# Substitutions in a nanobody against a GSKIP domain-containing protein

The target is a GSKIP domain-containing protein from Russulaceae.

Target sequence: MNQVAEFYRRELEQALKEQAFGISRSELIRSDEHEAEATITLLEGNTINVVLSSAGHKVLDQEIFYETLDDLLSSTSPAYAAKRVETLMARLQGLADEKGS

Starting nanobody, numbered sequentially: QVQLQESGGGLVQAGGSLRLSCAASGNISNVLGIGWYRQAPGKEREFVAGIVLGPPISYADSVKGRFTISRDNAKNTVYLQMNSLKPEDTAVYYCAVIKRLSRSDFGTEDYWGQGTQVTVSS

Structure prediction before any mutation:
Amino acid sequence: MNQVAEFYRRELEQALKEQAFGISRSELIRSDEHEAEATITLLEGNTINVVLSSAGHKVLDQEIFYETLDDLLSSTSPAYAAKRVETLMARLQGLADEKGS
Amino acid sequence: QVQLQESGGGLVQAGGSLRLSCAASGNISNVLGIGWYRQAPGKEREFVAGIVLGPPISYADSVKGRFTISRDNAKNTVYLQMNSLKPEDTAVYYCAVIKRLSRSDFGTEDYWGQGTQVTVSS
């Protein structure tokens, strides 16, 4: 098993798992020692391809790189952005009940 | 680490106004949102107003139309403008931020100020 090819695969798979709240589905489709690629079905219903490499995350055939997958999705999917904002606002509201010290 | 400093509290007559400030310093990268909270004597702490990086601002129903949260990015400061104050607004007011814990998950951590007293006399 090629450890270098597995690095980008595992990083992208973990990032996708963390985004399940804000996407319909995802599937990792390839990886090698330089990159990994996945399809993401957005809450809007359409599909994008995302590539992770040493340069970060990008939508296939675009030149903009994002440090995190959540930044990429926020810039690409209004529904994801709305869901992320909703989740963050709920976190802020819930802090009133959670402060113990 | 993020340090928060509240200011602007004090004594004001009912119907008056105050502006609270929350100045942030330290490592403010990856701050995802900031909120204002208050705790009156004998009551639980409650959410007052919050702003997440992005479009929406949220207010507790009891302060809508009277309080306004705003941000000055150049000063790393968030404000709470409190108008038409009522005795029931009397409380210690706190600001808090949430910050991204890691790029690989949705985890966050929170940092709190020490609070500023607001007292509204009838």

Every structure and effect on binding reported here comes from computation, not experiment.

## Step 1: L32Y/S58K/A96Y

The first substitutions are L32Y/S58K/A96Y: predicted binding worsens greatly. Originally, Leu32 rests against target Leu88, Ser58 hydrogen-bonds to target Gln93, and Ala96 grazes target Leu95. The variant cannot be placed reliably, perhaps because the tyrosines crowd the target's helix. The starting design remains the current lead.

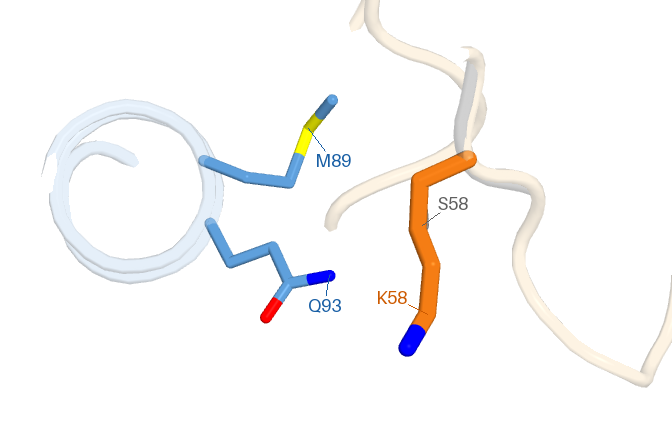
S58K near target Met89 and Gln93, overlaid on the earlier pose, with the old side chain gray, the new orange and target residues blue. The close-ups each come from a single predicted structure, whose polar contacts are dashed; the text counts only contacts that most of the models share.

## Step 2: G33V/S58V/I98F

The G33V/S58V/I98F mutant should bind far less avidly than the current lead. Val58 cannot reproduce the serine's hydrogen bond, while Val33 and Phe98 add bulk where their predecessors meet target Leu92. No dependable complex emerges, so the cause is unresolved.

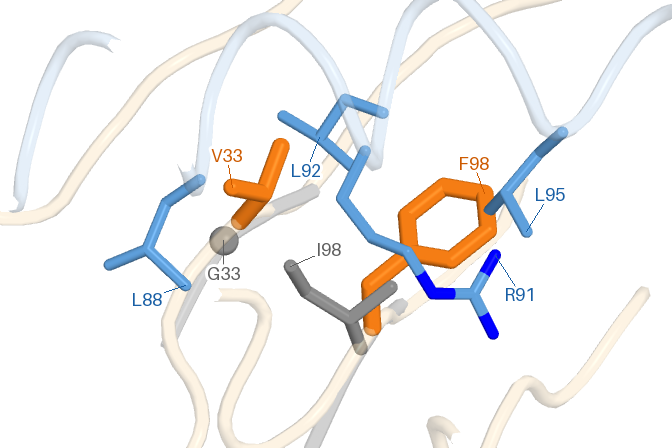
I98F/G33V overlaid on the earlier pose, with target Leu88, Arg91, Leu92 and Leu95.

## Step 3: I34T/L53D/S58K

Per the model, I34T/L53D/S58K probably enhances recognition, and it becomes the current lead. Lys58 replaces the hydrogen bond with packing against target Gln93 and still touches Met89, as suits its long aliphatic stem. Thr34 and Asp53 make only marginal contact. Framework Phe47 gains target Leu92, while Pro56 loosens from target Val85. S58K alone is therefore unlikely to explain step 1.

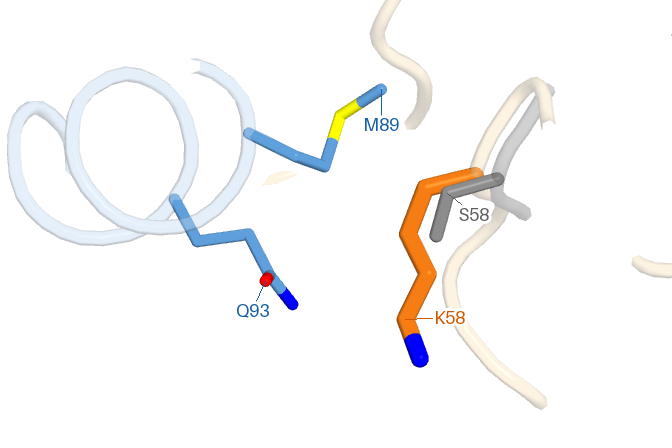
S58K beside target Met89 and Gln93.

## Step 4: T34S/G54S/P56R

Next is T34S/G54S/P56R, which leaves predicted binding about the same and is not retained. Arg56 lies more closely against target Val85 than proline does, but Ser34 remains peripheral and Ser54 has no consistent partner.

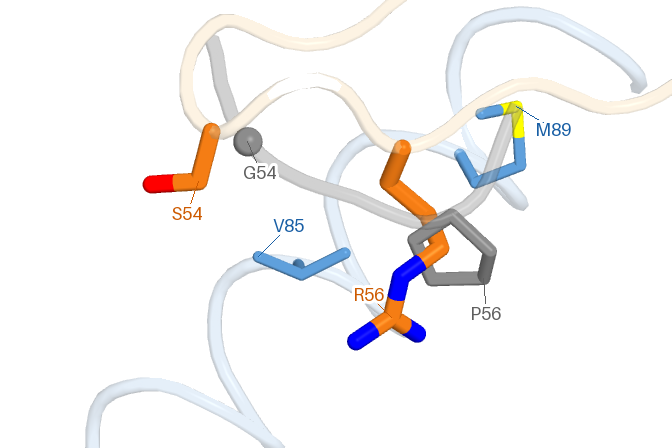
P56R/G54S with target Val85 and Met89.

## Step 5: G50W/D53N/F106Y

With G50W/D53N/F106Y, predicted binding falls sharply, and the binder's position becomes uncertain. In the current lead, Gly50 skims target Met89 and Leu92, plausibly leaving no room for tryptophan. Effects from neutralizing Asp53, or from changing Phe106 against target Gln14, Lys17 and Glu18, cannot be separated.

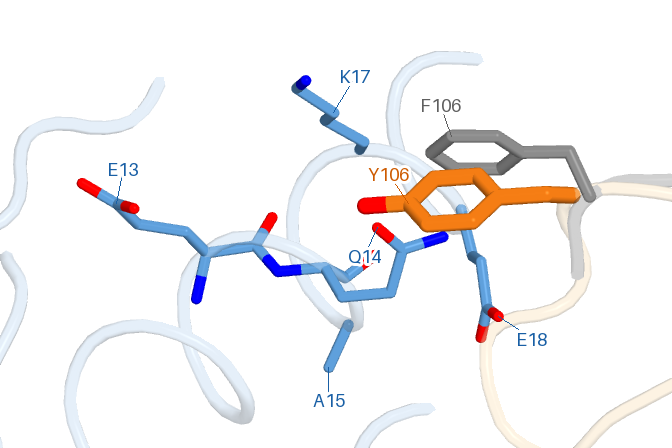
F106Y overlaid on the earlier pose, near target Gln14, Lys17 and Glu18.

## Step 6: I51L/G54Y/I57N/D105R

The I51L/G54Y/I57N/D105R mutant should bind much as the current lead does, and is set aside. Tyr54 reaches target Ser74 and Val85, and Asp53 pairs with target Arg84, without net benefit. Positions 51 and 57 stay peripheral. Arg105 only brushes target Glu18, so the charge reversal yields no salt bridge.

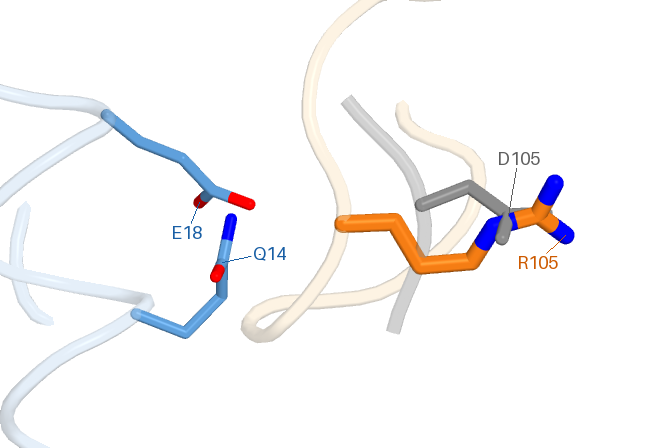
D105R near target Gln14 and Glu18.

## Step 7: G33M/G54L/P55Q

According to the model, G33M/G54L/P55Q probably impairs recognition. Met33 contacts target Leu88, Arg91 and Leu92, far more than glycine does, but Leu54 and Gln55 find no partner. Val52 loses target Val85, and Glu44 approaches the like-charged target Asp97. The methionine may be shifting the helix from its seat.

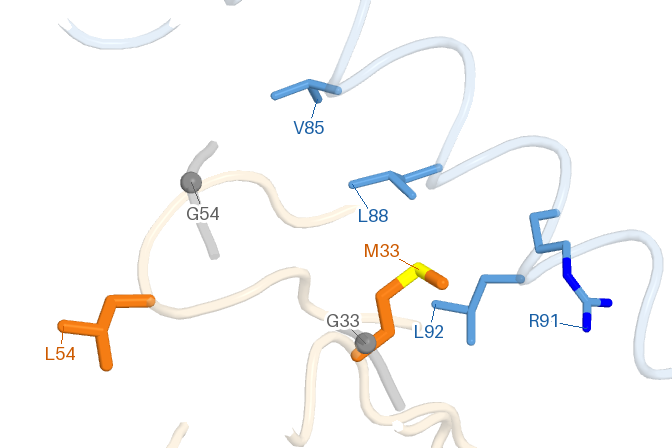
G33M/G54L with target Val85, Leu88, Arg91 and Leu92.

## Step 8: S102P/D105G/T108E

Turning to S102P/D105G/T108E, predicted binding is essentially unchanged, and the current lead stands. Glu108 replaces threonine's hydrogen bond to target Arg91 with a salt bridge, perhaps an even trade because binder Asp110 already pairs with that arginine. Pro102 and Gly105 make no lasting contact.

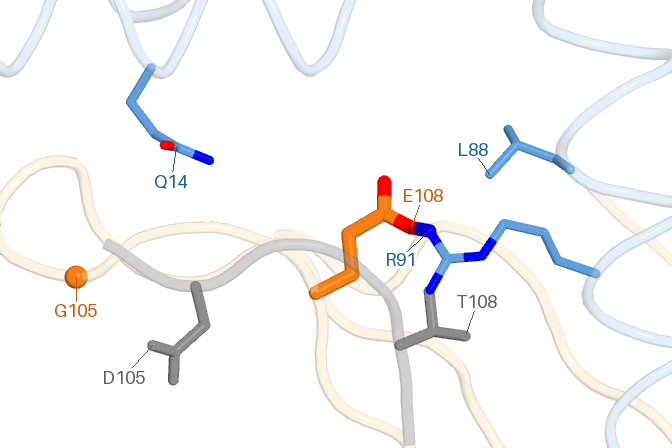
T108E/D105G with target Gln14, Leu88 and Arg91.

## Step 9: G35K/G54A/R100N/D110H

For G35K/G54A/R100N/D110H, computed binding is far worse, with no trustworthy arrangement of the chains. The substitutions remove the charges behind two salt bridges, Arg100 to target Asp70 and Asp110 to target Arg91. They also put lysine near hydrophobic target Leu92, in place of Gly35. Any of these could contribute.

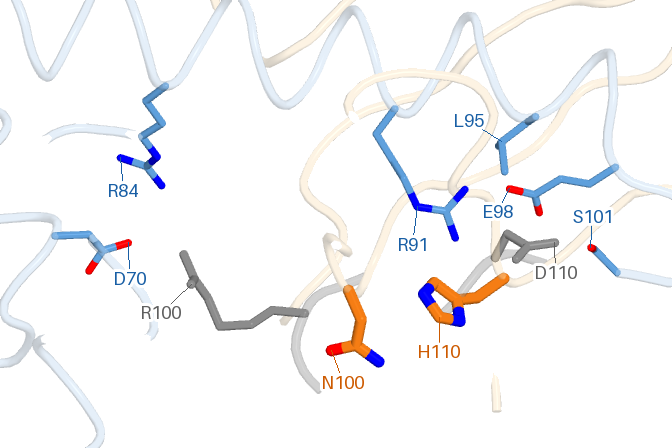
D110H/R100N overlaid on the earlier pose, with target Asp70, Arg84, Arg91 and Glu98.

## Step 10: P56S/I57T/I98V/T108Q

The P56S/I57T/I98V/T108Q mutant should bind more avidly, and it becomes the current lead. Ser56 settles against target Val85, while Thr57 stays peripheral. The smaller Val98 gives up target Leu88 but keeps Arg91, Leu92 and Leu95. Gln108 lacks threonine's hydrogen bond to target Arg91, and Glu109 replaces Asp110 as that arginine's ionic partner. Asp53 bridges to target Arg84, while Phe106 loses target Glu18. No single substitution can be credited.

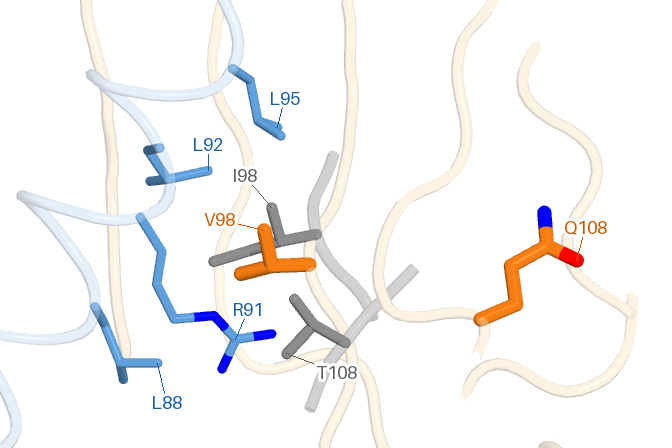
I98V/T108Q with target Leu88, Arg91, Leu92 and Leu95.

## Step 11: T34W/V98W/E109I

The model indicates that T34W/V98W/E109I probably weakens recognition. Trp98 gains target Leu88 but loses Leu95, Ile109 forfeits the salt bridge to target Arg91, and Trp34 adds no substantial contact. Together with step 2, this suggests that aromatic bulk suits position 98 poorly.

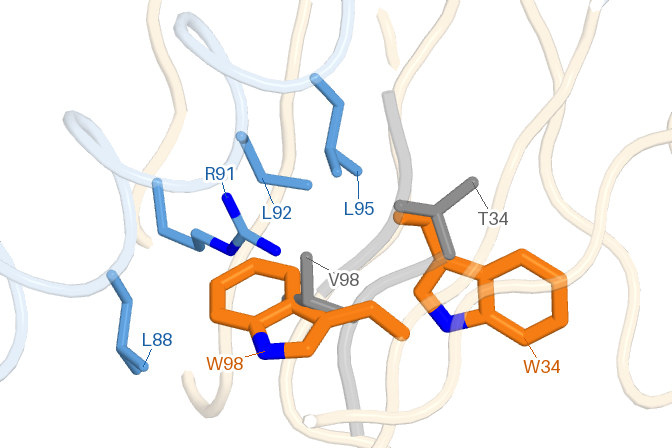
V98W/T34W with target Leu88, Arg91, Leu92 and Leu95.

## Step 12: K58H/R100H/D110Q

The next combination, K58H/R100H/D110Q, hardly alters predicted binding and is not adopted. His58 preserves contact with target Met89 and Gln93. Position 100 loses both its salt bridge to target Asp70 and its like-charge proximity to Arg84, forming a backbone hydrogen bond to Arg91 instead. Gln110 hydrogen-bonds to target Glu98, which aspartate would repel. Gains and losses may cancel, and neither original charge appears indispensable.

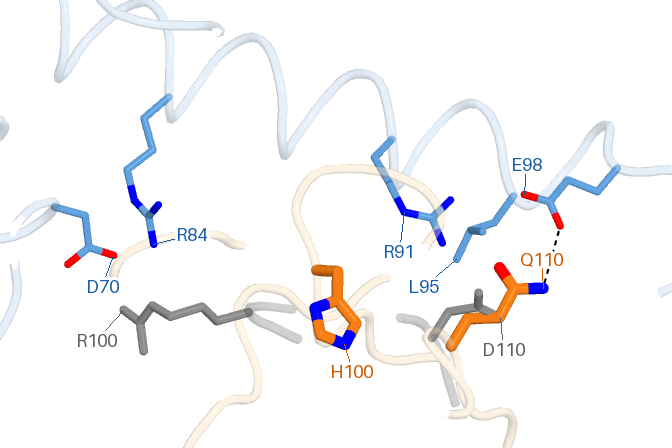
D110Q/R100H with target Asp70, Arg84, Arg91, Leu95 and Glu98.

## Step 13: S56R/A96V/S102M

Under S56R/A96V/S102M, predicted binding worsens. Arg56 keeps target Val85, and Met102 makes no stable contact. Val96 presses against target Leu95, while Val98 loses that leucine and Val52 loses target Val85. Tyr37 gains hydrogen bonds to the target backbone, and target Arg91 switches from binder Glu109 to Asp110. Since Arg56 is tolerated in step 4, displacement by Val96 is a plausible cause.

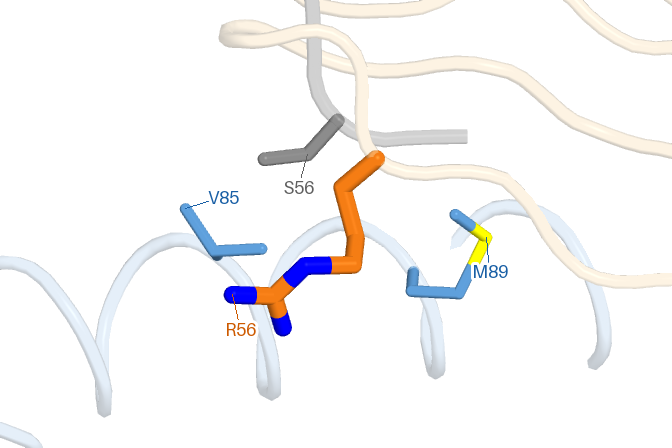
S56R near target Val85 and Met89.

## Step 14: L32I/G35D/I51K

The L32I/G35D/I51K mutant should bind far less avidly than the current lead, and it has no well-defined pose. Ile32 reshapes the side chain that meets target Leu88. Asp35 and Lys51 introduce charges near target Leu92, where burial would probably be costly.

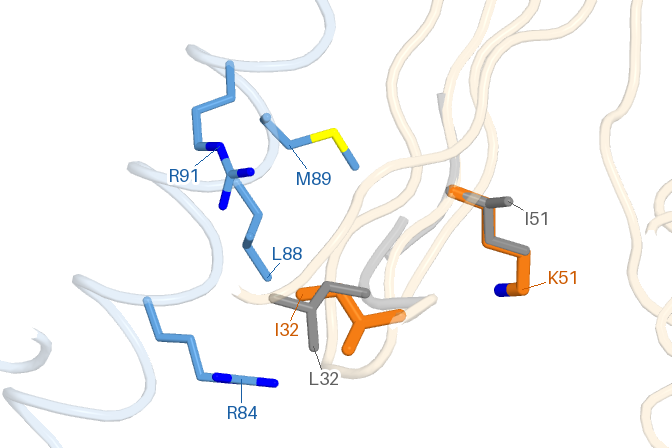
L32I/I51K overlaid on the earlier pose, with target Arg84, Leu88, Met89 and Arg91.

## Step 15: L32F/G33Y/G35L

Per the model, L32F/G33Y/G35L probably impairs recognition severely, leaving the new contacts undetermined. All three substitutions enlarge CDR1 residues beside target Leu88 or Leu92. Uncharged Leu35 accompanies a large loss just as lysine and aspartate do, suggesting that space matters here.

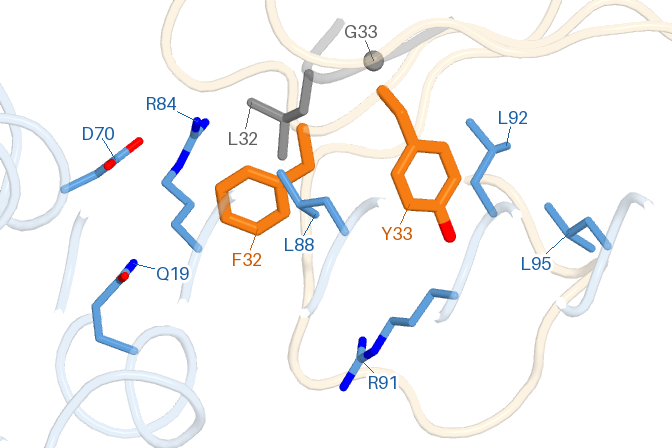
L32F/G33Y with target residues including Leu88, Arg91 and Leu92.

## Step 16: G33K/K58L/E109I

Next comes G33K/K58L/E109I, which greatly harms predicted binding and gives no reliable complex. Lys33 adds length and charge near target Leu92, Leu58 removes the polar group beside target Gln93, and Ile109 cannot pair with target Arg91. Every replacement of Gly33 tested accompanies a loss, though none is tested alone.

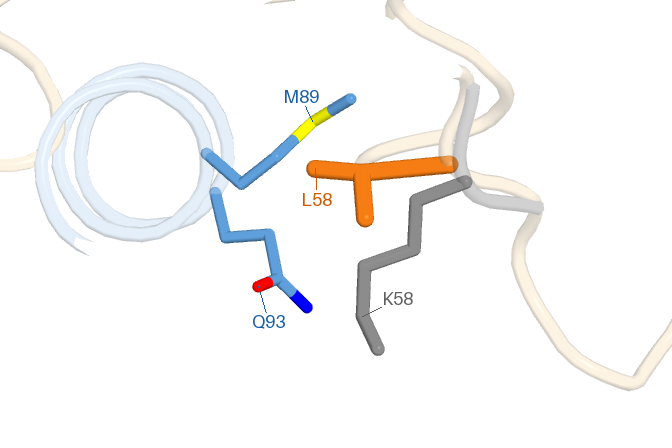
K58L overlaid on the earlier pose, beside target Met89 and Gln93.

## Step 17: L32F/G50N/V52S/L101Y

With L32F/G50N/V52S/L101Y, computed binding declines. Phe32 adds target Arg84 to its Leu88 contact, Asn50 meets target Met89 and Leu92, and Tyr101 has no partner. Ser52, however, gives up most of valine's packing against target Val85, Leu88 and Met89. Phe47, Lys58 and Val98 also lose contacts, suggesting a poorer hydrophobic fit along the helix.

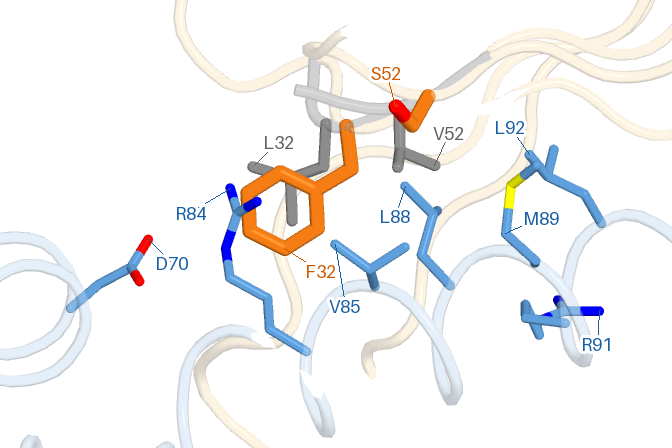
V52S/L32F with target Arg84, Val85, Leu88 and Met89.

## Step 18: P55G/D105I/G107D

The P55G/D105I/G107D mutant should bind more avidly, and it becomes the current lead. Whereas Asp105 has no steady partner, Ile105 nestles against target Phe21, Arg84 and Leu88. Ser104 gains target Glu18, and Phe106 gains target Phe21 and Thr87, although Val98 loses target Leu92 and Glu109 loses its salt bridge. The new hydrophobic cluster is the likeliest explanation, but Gly55 and Asp107, which lack direct contacts, may reshape their loops.

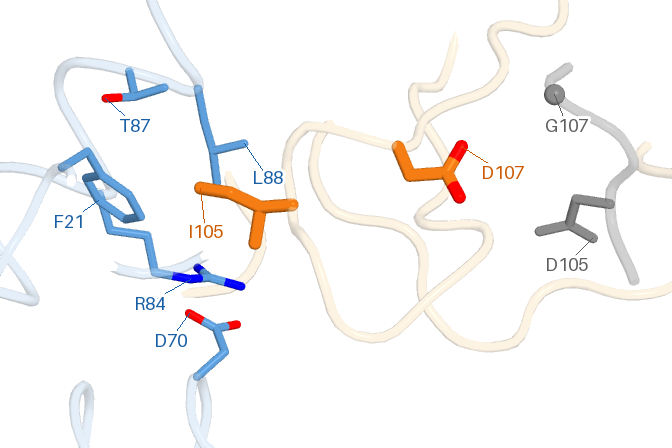
D105I/G107D with the old binder overlaid on the new pose, near target Phe21, Arg84, Thr87 and Leu88.

## Step 19: G35F/R103I/D110F

In the model, G35F/R103I/D110F probably impairs recognition greatly, and no credible pose remains. The substitutions remove the charges that link Arg103 to target Glu11 and Asp110 to target Arg91, a bridge present again in the current lead. Phe35 also places a ring near target Leu92, where crowding is plausible.

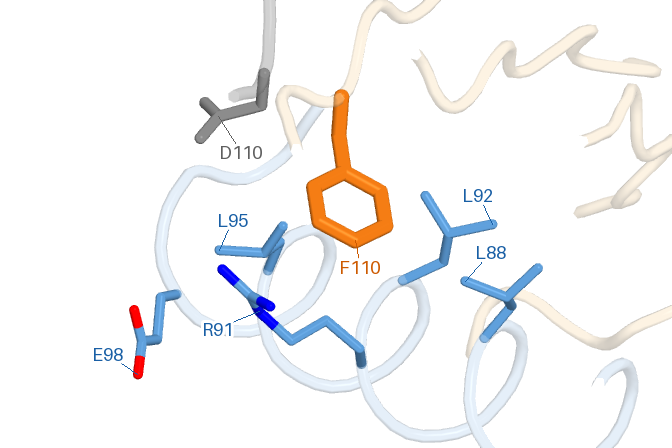
D110F with target Leu88, Arg91, Leu92, Leu95 and Glu98.

## Final design and target preferences

The best design is that of step 18, carrying I34T/L53D/P55G/P56S/I57T/S58K/I98V/D105I/G107D/T108Q. Its predicted binding is far better than that of the starting nanobody, and its modelled interface is moderately confident.

Final sequence: QVQLQESGGGLVQAGGSLRLSCAASGNISNVLGTGWYRQAPGKEREFVAGIVDGGSTKYADSVKGRFTISRDNAKNTVYLQMNSLKPEDTAVYYCAVVKRLSRSIFDQEDYWGQGTQVTVSS

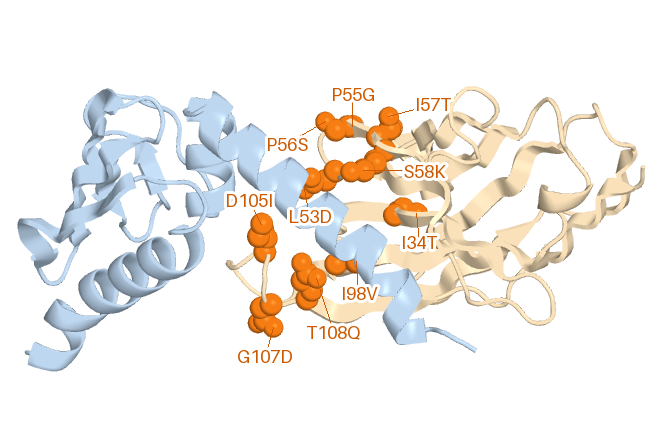
The final complex, with the target pale blue, the binder pale orange and side chains that differ from the start as orange spheres.

The predictions favor a close hydrophobic fit along the target helix bearing Val85, Leu88, Met89, Leu92 and Leu95. Binder Leu32, Val52 and Val98 supply modestly sized aliphatic side chains. Framework Tyr37, Phe47 and Trp112, never varied here, supply aromatic surfaces, and Tyr37 also hydrogen-bonds to the backbone of target Leu92. Hydrophobic residues at binder positions 105 and 106 extend the interface to target Phe21.

Around this core, the predictions favor polar and complementary charged groups. Binder Asp53 pairs with target Arg84, Arg100 with target Asp70, and Arg103 with target Glu11, while binder Gln108 and Asp110 both engage target Arg91. Positions 100 and 110 jointly tolerate histidine and glutamine, respectively. Lysine or histidine suits position 58, against target Met89 and Gln93.

The predictions disfavor replacing binder Gly33, Gly35 or Gly50, enlarging Ala96, placing aromatics at 32 or 98, and making Val52 polar. Because all substitutions are tested in groups, these are inferences from combinations. Added contacts appear most useful when they leave the existing fit against the helix largely undisturbed.